Substitutions in a nanobody against a Duganella plasmid stabilization system protein

The target was a plasmid stabilization system protein from Duganella, possibly a single domain of it: MKTRKVIVLDVARADFRKIKRHVKRDFGDLVWDEVNAEFKESIRKIGLNAEGGKNFTELEGVGGENFRMRLVRQTKVVYEFDDEKVLVHMFIHSNMDFRSHLFQRLFDI

The starting design was a 113-residue nanobody: QVQLQESGGGLVQPGGSLRLSCAASGTSFRSYQMGWYRQAPGKERELVASIVEDLFDQYAESVEGRFTISRDNVKNTLYLQMNSLKPEDTAMYYCRDLITDSWGQGTQVTVSS

Structure prediction before any mutation:
């Protein structure tokens, strides 16, 4: 099985820090440890089998054809991939409108 | 420009432990994603572990539970703690800045049975 290296893009890293701060502040360190373990497992699965993620159709016509997502609790891990690597683009809370979030990240408005 | 220098390799018996260090200099140690790779004789380089700052880490399945990646931003140093070493862990180990795609020279780890 071909394992792809996983690169977490700078804007996705910023998303993750916000989630970490929110969870630790509102639910405590023990809950964060559980949530973090689930994110790590999701990233591991993406690296092992990027094709296994759900198609992320909200990006049709905007970018490449290999955009996928995996759900971790209420957070979407949105990524793209090629034969060699995975790029993690964002971590989005499921209640957030995707097109607004994507627009903010890509166009910085 | 990043300069990476590994150390801490050596000969160890199965079940033993080693800690690898990677000293980084230049502007890219503030790079948020670093990793350790290894290459056994006749094999391709493979990812062993990577870390995104102090946020999360990722491990190859073959080393999970035995190896721990960490970094010390004060010393500008990346570490790989290797426990419960096996003969199949024998390889040249390389530090890599995953953002700049920079490599160190490598340090040899040999686990003799």
């Amino acid at each position: 099985m071909k394992t792809r290296k996983v690169i977490v893009l700078d804007v996705a890293r910023a998303d993750f820090r916000k989630i970490k701060r929110h969870v630790k502040r509102d639910f405590g360190d023990l809950v964060w440890d559980e949530v973090n373990a689930e994110f790590k497992e999701s990233i591991r699965k993406i690296g092992l089998n990027a094709e296994g993620g759900k198609n992320f159709t909200e990006l049709e016509g905007v970018g490449g054809e290999n955009f996928r997502m995996r759900l971790v609790r209420q957070t979407k891990v949105v990524y793209e991939f090629d034969d060699e690597k995975v790029l993690v683009h964002m971590f989005i809370h499921s209640n957030m409108d995707f097109r607004s979030h994507l627009f903010q990240r890509l166009f910085d408005i | 420009q990043v300069q990476l220098q590994e150390s801490g390799g050596g000969l160890v018996q199965p079940g033993g432990s080693l800690r690898l260090s990677c000293a980084a200099s230049g502007t890219s140690f503030r790079s948020y994603q670093m990793g350790w790779y290894r290459q056994a004789p006749g094999k391709e380089r493979e990812l062993v572990a990577s870390i995104v700052e102090d946020l999360f880490d990722q491990y190859a399945e073959s080393v999970e539970g035995r190896f721990t990646i960490s970094r010390d931003n004060v010393k500008n140093t990346l570490y790989l703690q290797m426990n419960s070493l096996k003969p199949e862990d024998t390889a040249m180990y390389y530090c890599r800045d995953l953002i700049t795609d920079s490599w160190g020279q490598g340090t040899q780890v040999t686990v003799s049975s």

All structures and binding effects described here were computed, and none were measured. Residues are numbered sequentially along each chain, without an antibody numbering scheme.

The nanobody sat across a target strand and the neighbouring helices. In CDR1, Y32 hydrogen-bonded to the backbone of target V8 and D10, and Q33 to that of V6 and V8. In CDR2, V52, L55 and F56 together covered target V8, F16 and I43, while E53 formed salt bridges with target R13 and R17, and D57 with K40. In CDR3, R96 lay near target K5. Each mutant was compared with the parent sequence, the best design up to that point.

Mutant 1. The substitutions were D to E at position 54 and L to T at position 55. D54 had grazed target R17 and K20, and L55 had packed against R13, F16 and R17. Predicted binding was weaker, and no reliable pose emerged. Threonine may have been too short and polar to cover F16, although the substitutions were not tested separately.

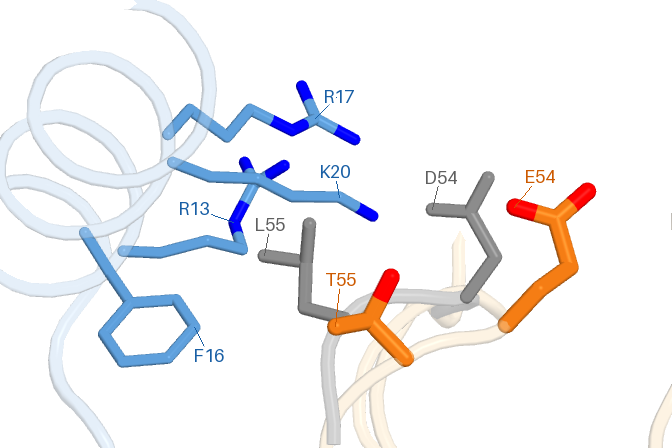
Binder L55T and D54E overlaid on the parent pose near target R13, F16, R17 and K20, with old side chains gray, new ones orange and target residues blue. Dashes in these pictures mark polar contacts in a single prediction; the text counts only contacts that most of the models share.

Mutant 2. This mutant combined S to T at position 28 with R to Y at position 96. S28 had no consistent target contact, and R96 sat close to the like charge of target K5. The pair was predicted to improve binding. T28 made no consistent contact either, and Y96 brushed K5, so relief of charge repulsion was the likeliest explanation. Both substitutions entered the parent sequence.

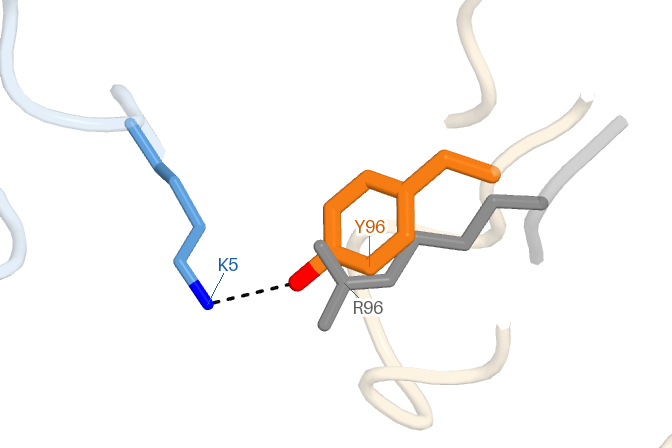
Binder R96Y beside target K5.

Mutant 3. D to E at position 54 was paired with F to R at position 56. In the new parent, D54 formed a salt bridge with target R17, and F56 lay against F16 and K40. Predicted binding was much weaker. The mutant could not be placed with confidence. Arginine would have replaced a hydrophobic ring with a positive charge beside K40, a plausible cost on two counts.

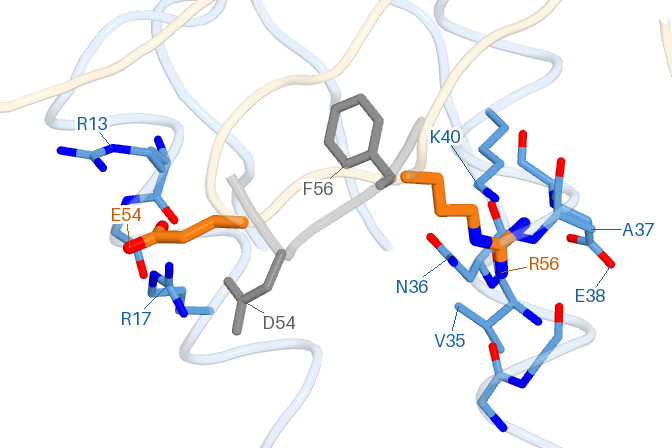
Binder F56R and D54E overlaid on the parent pose, with target residues including R13, R17, N36 and K40.

Mutant 4. The substitutions were L to R at position 55, which had packed against target F16 and R17, and D to P at position 101, which had no stable contact. They were predicted to impair binding severely, leaving the pose uncertain. R55 may have been repelled by target R13 and R17, and proline could also have distorted CDR3.

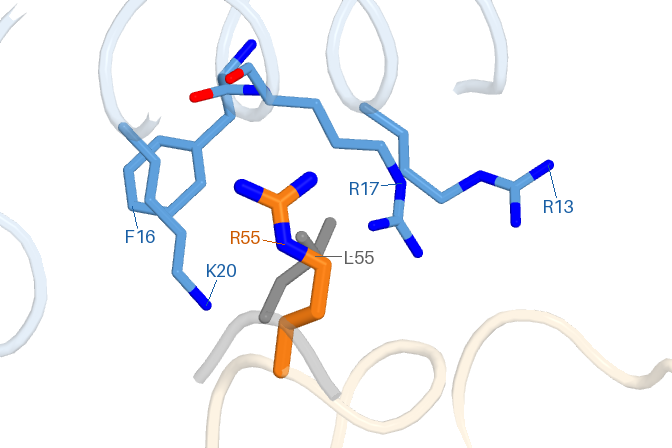
Binder L55R overlaid on the parent pose near target R13, F16, R17 and K20.

Mutant 5. F to Q at position 56 came with D to I at position 101. F56 had rested on target F16 and K40, while D101 lacked a regular partner. Predicted binding fell sharply, with no dependable pose. Glutamine carries no charge, so together with mutant 3 this suggested that losing the hydrophobic ring was itself costly, though I101 may have contributed.

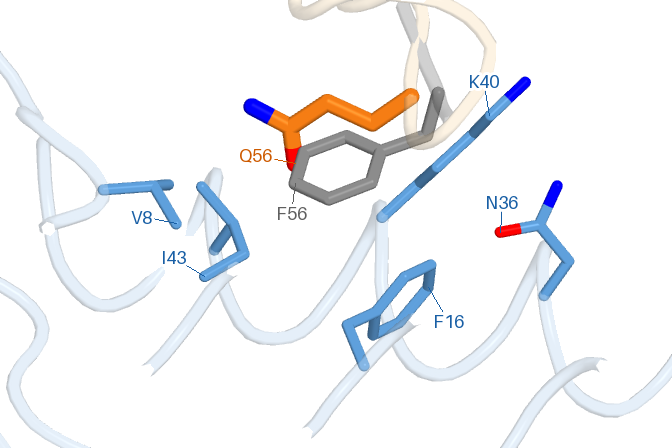
Binder F56Q overlaid on the parent pose near target V8, F16, K40 and I43.

Mutant 6. This mutant carried L to M at position 55 and Q to F at position 58. L55 had contacted target F16 and R17, and Q58 had no lasting contact. Predicted binding was essentially unchanged. M55 packed against target R13, F16 and R17, and F58 reached V6 and I43. Methionine apparently filled leucine's hydrophobic role, but the added contacts brought no net gain, and the parent was kept.

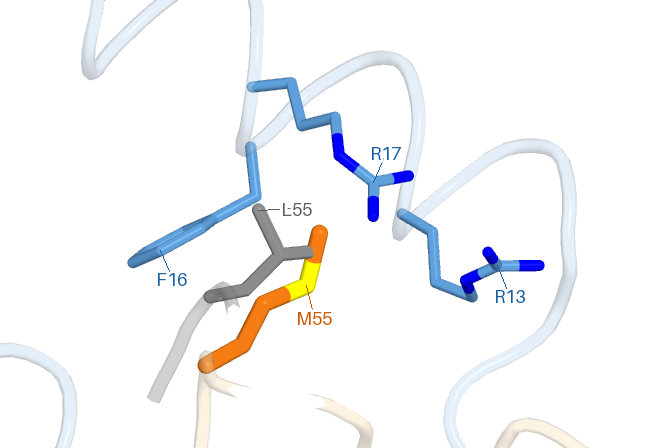
Binder L55M with target R13, F16 and R17.

Mutant 7. D to E at position 57 was combined with Q to F at position 58. D57 had only skimmed target K40, and Q58 had no regular partner. Predicted binding stayed about level. The longer E57 formed a salt bridge with target K40, and F58 lay on I43. Charge pairs exposed to water often add little, which may explain why this mutant did not displace the parent.

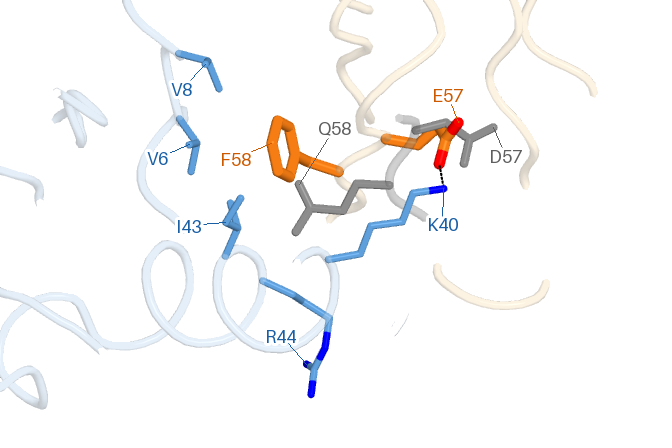
Binder Q58F and D57E near target V6, V8, K40, I43 and R44.

Mutant 8. The substitutions were V to I at position 52, which had packed against target V8, and D to S at position 54, which had paired with R17. Predicted binding was comparable to that of the parent, which was retained. I52 lightly touched target V8 and R13, and S54 rested on R17. Binder E53 exchanged its packing and both salt bridges for a backbone hydrogen bond to R13, while L55 gained contact with V8 and Q58 with I43. The loop's salt bridges thus seemed replaceable.

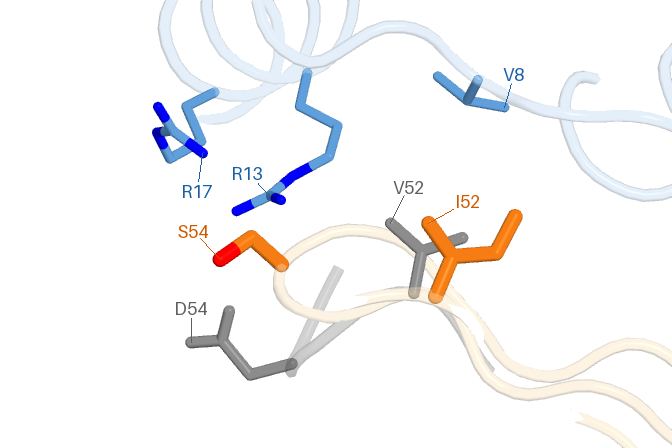
Binder D54S and V52I with target V8, R13 and R17.

Mutant 9. Y to D at position 32 was joined by Q to W at position 33. Between them, the old residues had hydrogen-bonded to the backbone of target V6, V8 and D10, and Y32 had also packed against D10 and R13. Predicted binding was far weaker, and no convincing pose remained. Aspartate would have put a negative charge near target D10, and tryptophan probably could not reproduce glutamine's bonds to the strand.

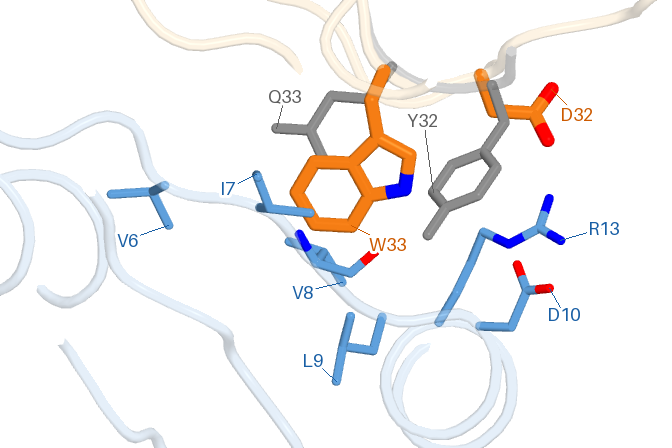
Binder Q33W and Y32D overlaid on the parent pose along target V6 to D10 and R13.

Mutant 10. This mutant had E to W at position 53 and D to E at position 54. E53 had formed salt bridges with target R13 and R17, and D54 with R17. The substitutions were predicted to impair binding. W53 packed against target R13, but E54 only grazed K20. The salt bridges were lost, as in mutant 8, but perhaps without enough new contact to compensate. All three mutants containing E54 had fared worse, each with a second substitution.

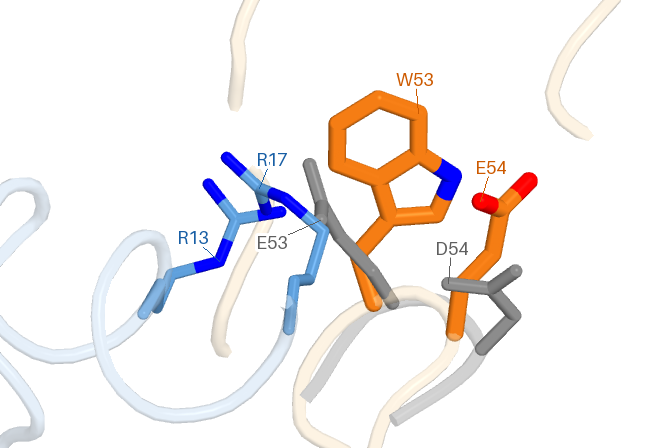
Binder E53W and D54E beside target R13 and R17.

Mutant 11. The substitutions were Y to F at position 32 and D to N at position 57. Y32 had bonded to the backbone of target V8 and D10, and D57 had been in marginal contact with K40. Predicted binding was weaker. F32 still packed against target R13 but lost both hydrogen bonds and the D10 contact, although binder Q33 gained packing on V8. N57 remained marginal. The missing tyrosine hydroxyl was the likelier cause, though a negative charge near K40 had also gone.

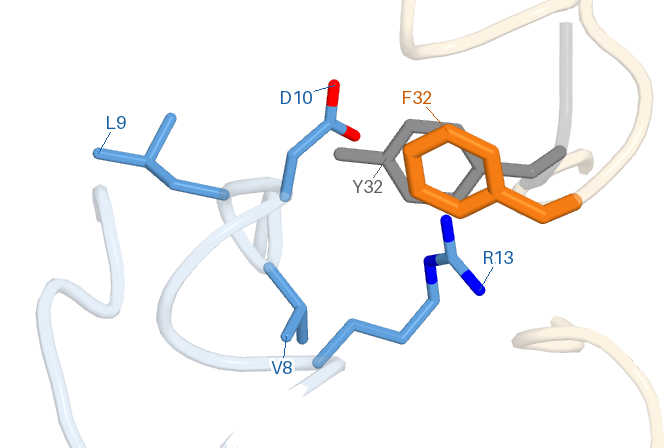
Binder Y32F with target V8, L9, D10 and R13.

Mutant 12. Q to W at position 33 was paired with L to E at position 55. Q33 had held the backbone of target V6 and V8, and L55 had leaned on F16 and R17. A large loss of binding was predicted, and the placement was unreliable. Either substitution could have been responsible. Despite the nearby target arginines, glutamate would have been a poor cover for the nonpolar F16.

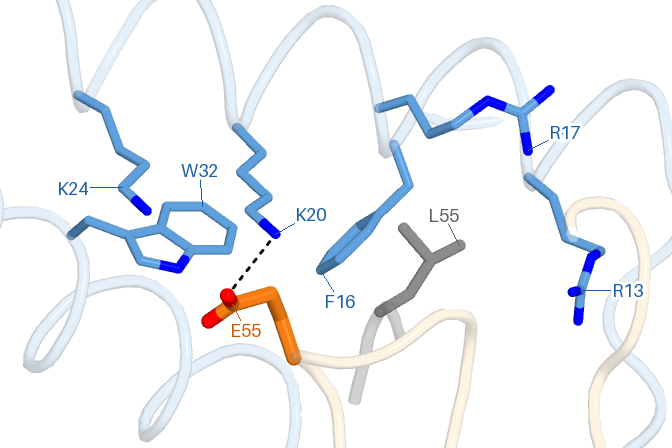
Binder L55E near target R13, F16, R17 and K20.

Mutant 13. Y to F at position 32 came with Q to R at position 58. Y32 had hydrogen-bonded to target V8 and D10, whereas Q58 had no persistent contact. Predicted binding was much weaker, with no trustworthy pose. Mutant 11 had kept its pose with F32, so R58 probably added to the damage, perhaps through repulsion by target K40 and R44.

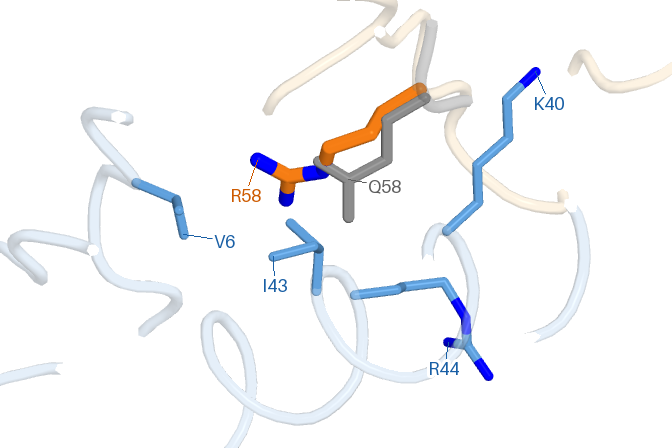
Binder Q58R near target V6, K40, I43 and R44.

Mutant 14. This mutant combined Q to N at position 33, the partner of the target V6 and V8 backbone, with Q to L at position 58, which had no fixed partner. The pair was predicted to impair binding greatly, and no clear pose was found. Since position 58 had tolerated hydrophobic phenylalanine, suspicion fell on N33, whose amide may have been one carbon too short to bridge the strand.

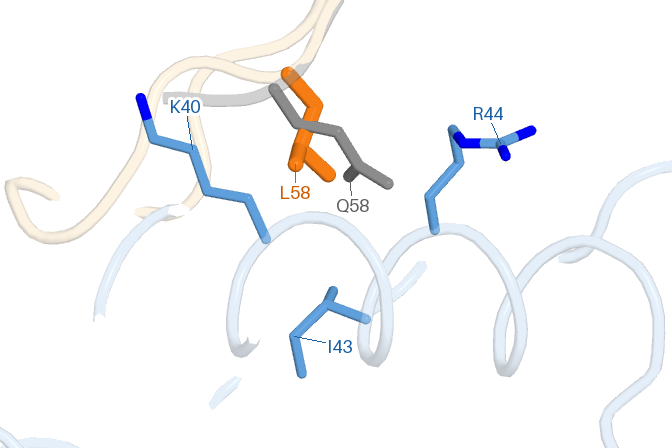
Binder Q58L near target K40, I43 and R44.

Mutant 15. The substitutions were D to G at position 54 and L to M at position 55. D54 had paired with target R17, and L55 had packed against F16 and R17. Predicted binding was stronger, and this became the parent sequence. G54 lightly touched target R13, F16 and R17, while M55 packed against V8, R13, F16 and F91. Binder E53 again traded its packing and salt bridges for a backbone hydrogen bond to R13, V52 gained contact with R13, and Q58 bonded to the backbone of K40. M55 had brought no gain in mutant 6, so glycine may have helped it settle deeper, but neither substitution was isolated.

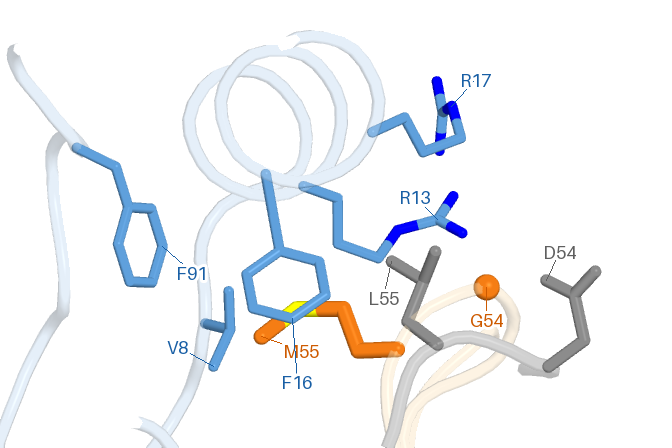
Binder L55M and D54G with target V8, R13, F16, R17 and F91.

Mutant 16. Y to W at position 59 was combined with D to E at position 101. Y59 had no consistent contact, and in this parent D101 formed a salt bridge with target K5. Predicted binding was weaker. W59 grazed target K40, E101 paired with K85 instead of K5, and framework residue W103 packed against K5. These contacts did not explain the loss.

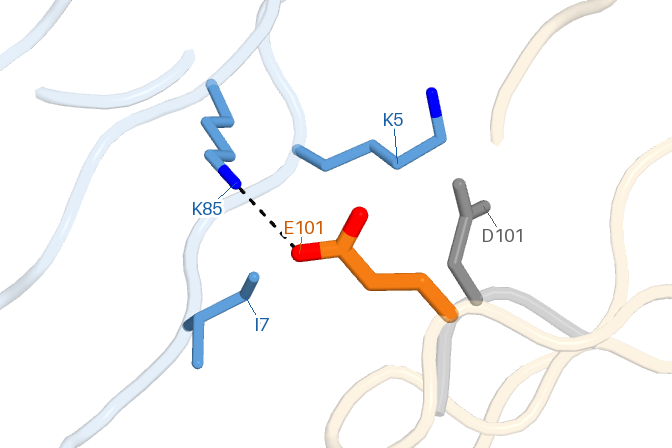
Binder D101E with target K5, I7 and K85.

Mutant 17. This mutant carried G to D at position 54 and Q to V at position 58. G54 had skimmed target R13, F16 and R17, and Q58 had bonded to the K40 backbone and packed against I43. Predicted binding barely moved, so the parent stood. D54 paired with target R13, and V58 lay on I43 and R44. Binder D57 gained a salt bridge with K40, while F56 lost contact with F39. Gains and losses seemed to cancel, and glycine was apparently not essential at position 54.

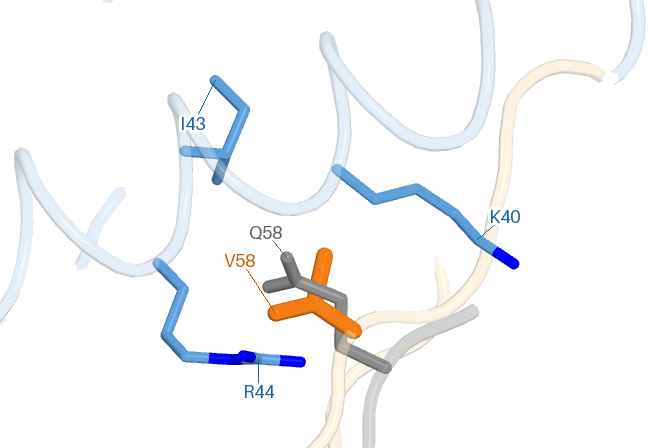
Binder Q58V with target K40, I43 and R44.

Mutant 18. The substitutions were V to I at position 52, which had packed against target V8 and R13, and D to E at position 101, which had paired with K5. They were predicted to improve binding, and both were kept. I52 packed against target V8 alone. As in mutant 16, E101 paired with K85 and binder W103 rested on K5, which suggested that W59 had caused the earlier loss. The gain could have come from isoleucine's extra bulk, the CDR3 rearrangement or both.

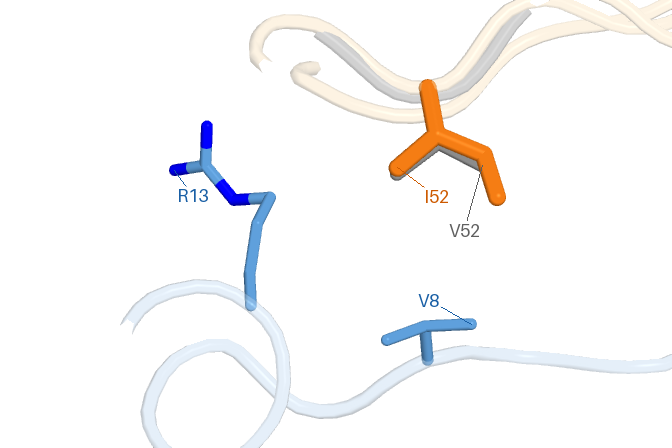
Binder V52I beside target V8 and R13.

Mutant 18 was the best design overall, with a confidently modelled interface and far stronger predicted binding than the starting design. It carried T28, I52, G54, M55, Y96 and E101: QVQLQESGGGLVQPGGSLRLSCAASGTTFRSYQMGWYRQAPGKERELVASIIEGMFDQYAESVEGRFTISRDNVKNTLYLQMNSLKPEDTAMYYCYDLITESWGQGTQVTVSS

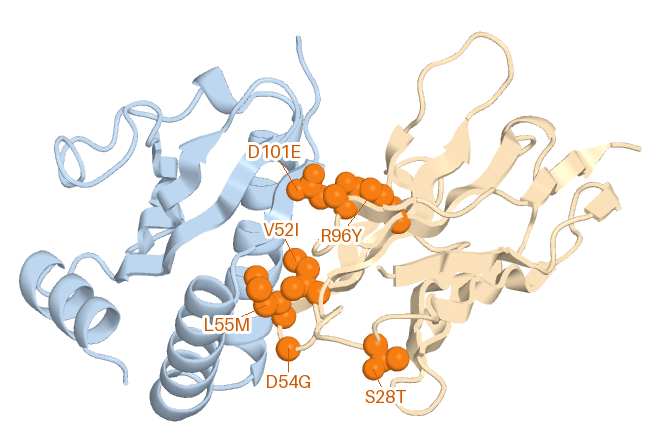
The final complex, with the target pale blue, the binder pale orange and side chains that differ from the start as orange spheres.

The predictions favored a binder that hydrogen-bonded to the target backbone at V6, V8 and D10 through Y32 and Q33, and every mutant that altered either residue fared worse. They also favored hydrophobic cover for target V8, F16, F39, I43 and F91, supplied by isoleucine at binder position 52, methionine at 55 and phenylalanine at 56. Near target K5 and K85, the preferred arrangement was uncharged aromatic packing from Y96 and W103, with an acidic residue at 101.

Binder position 54 accepted glycine, serine or aspartate, and position 58 accepted glutamine, phenylalanine or valine, while extra salt bridges to target R13 or K40 brought no evident gain. With the caveat that substitutions always came in pairs, the predictions argued against polar or charged residues at binder positions 55 and 56, glutamate at 54, tryptophan at 53 or 59, and arginine facing this lysine- and arginine-rich surface.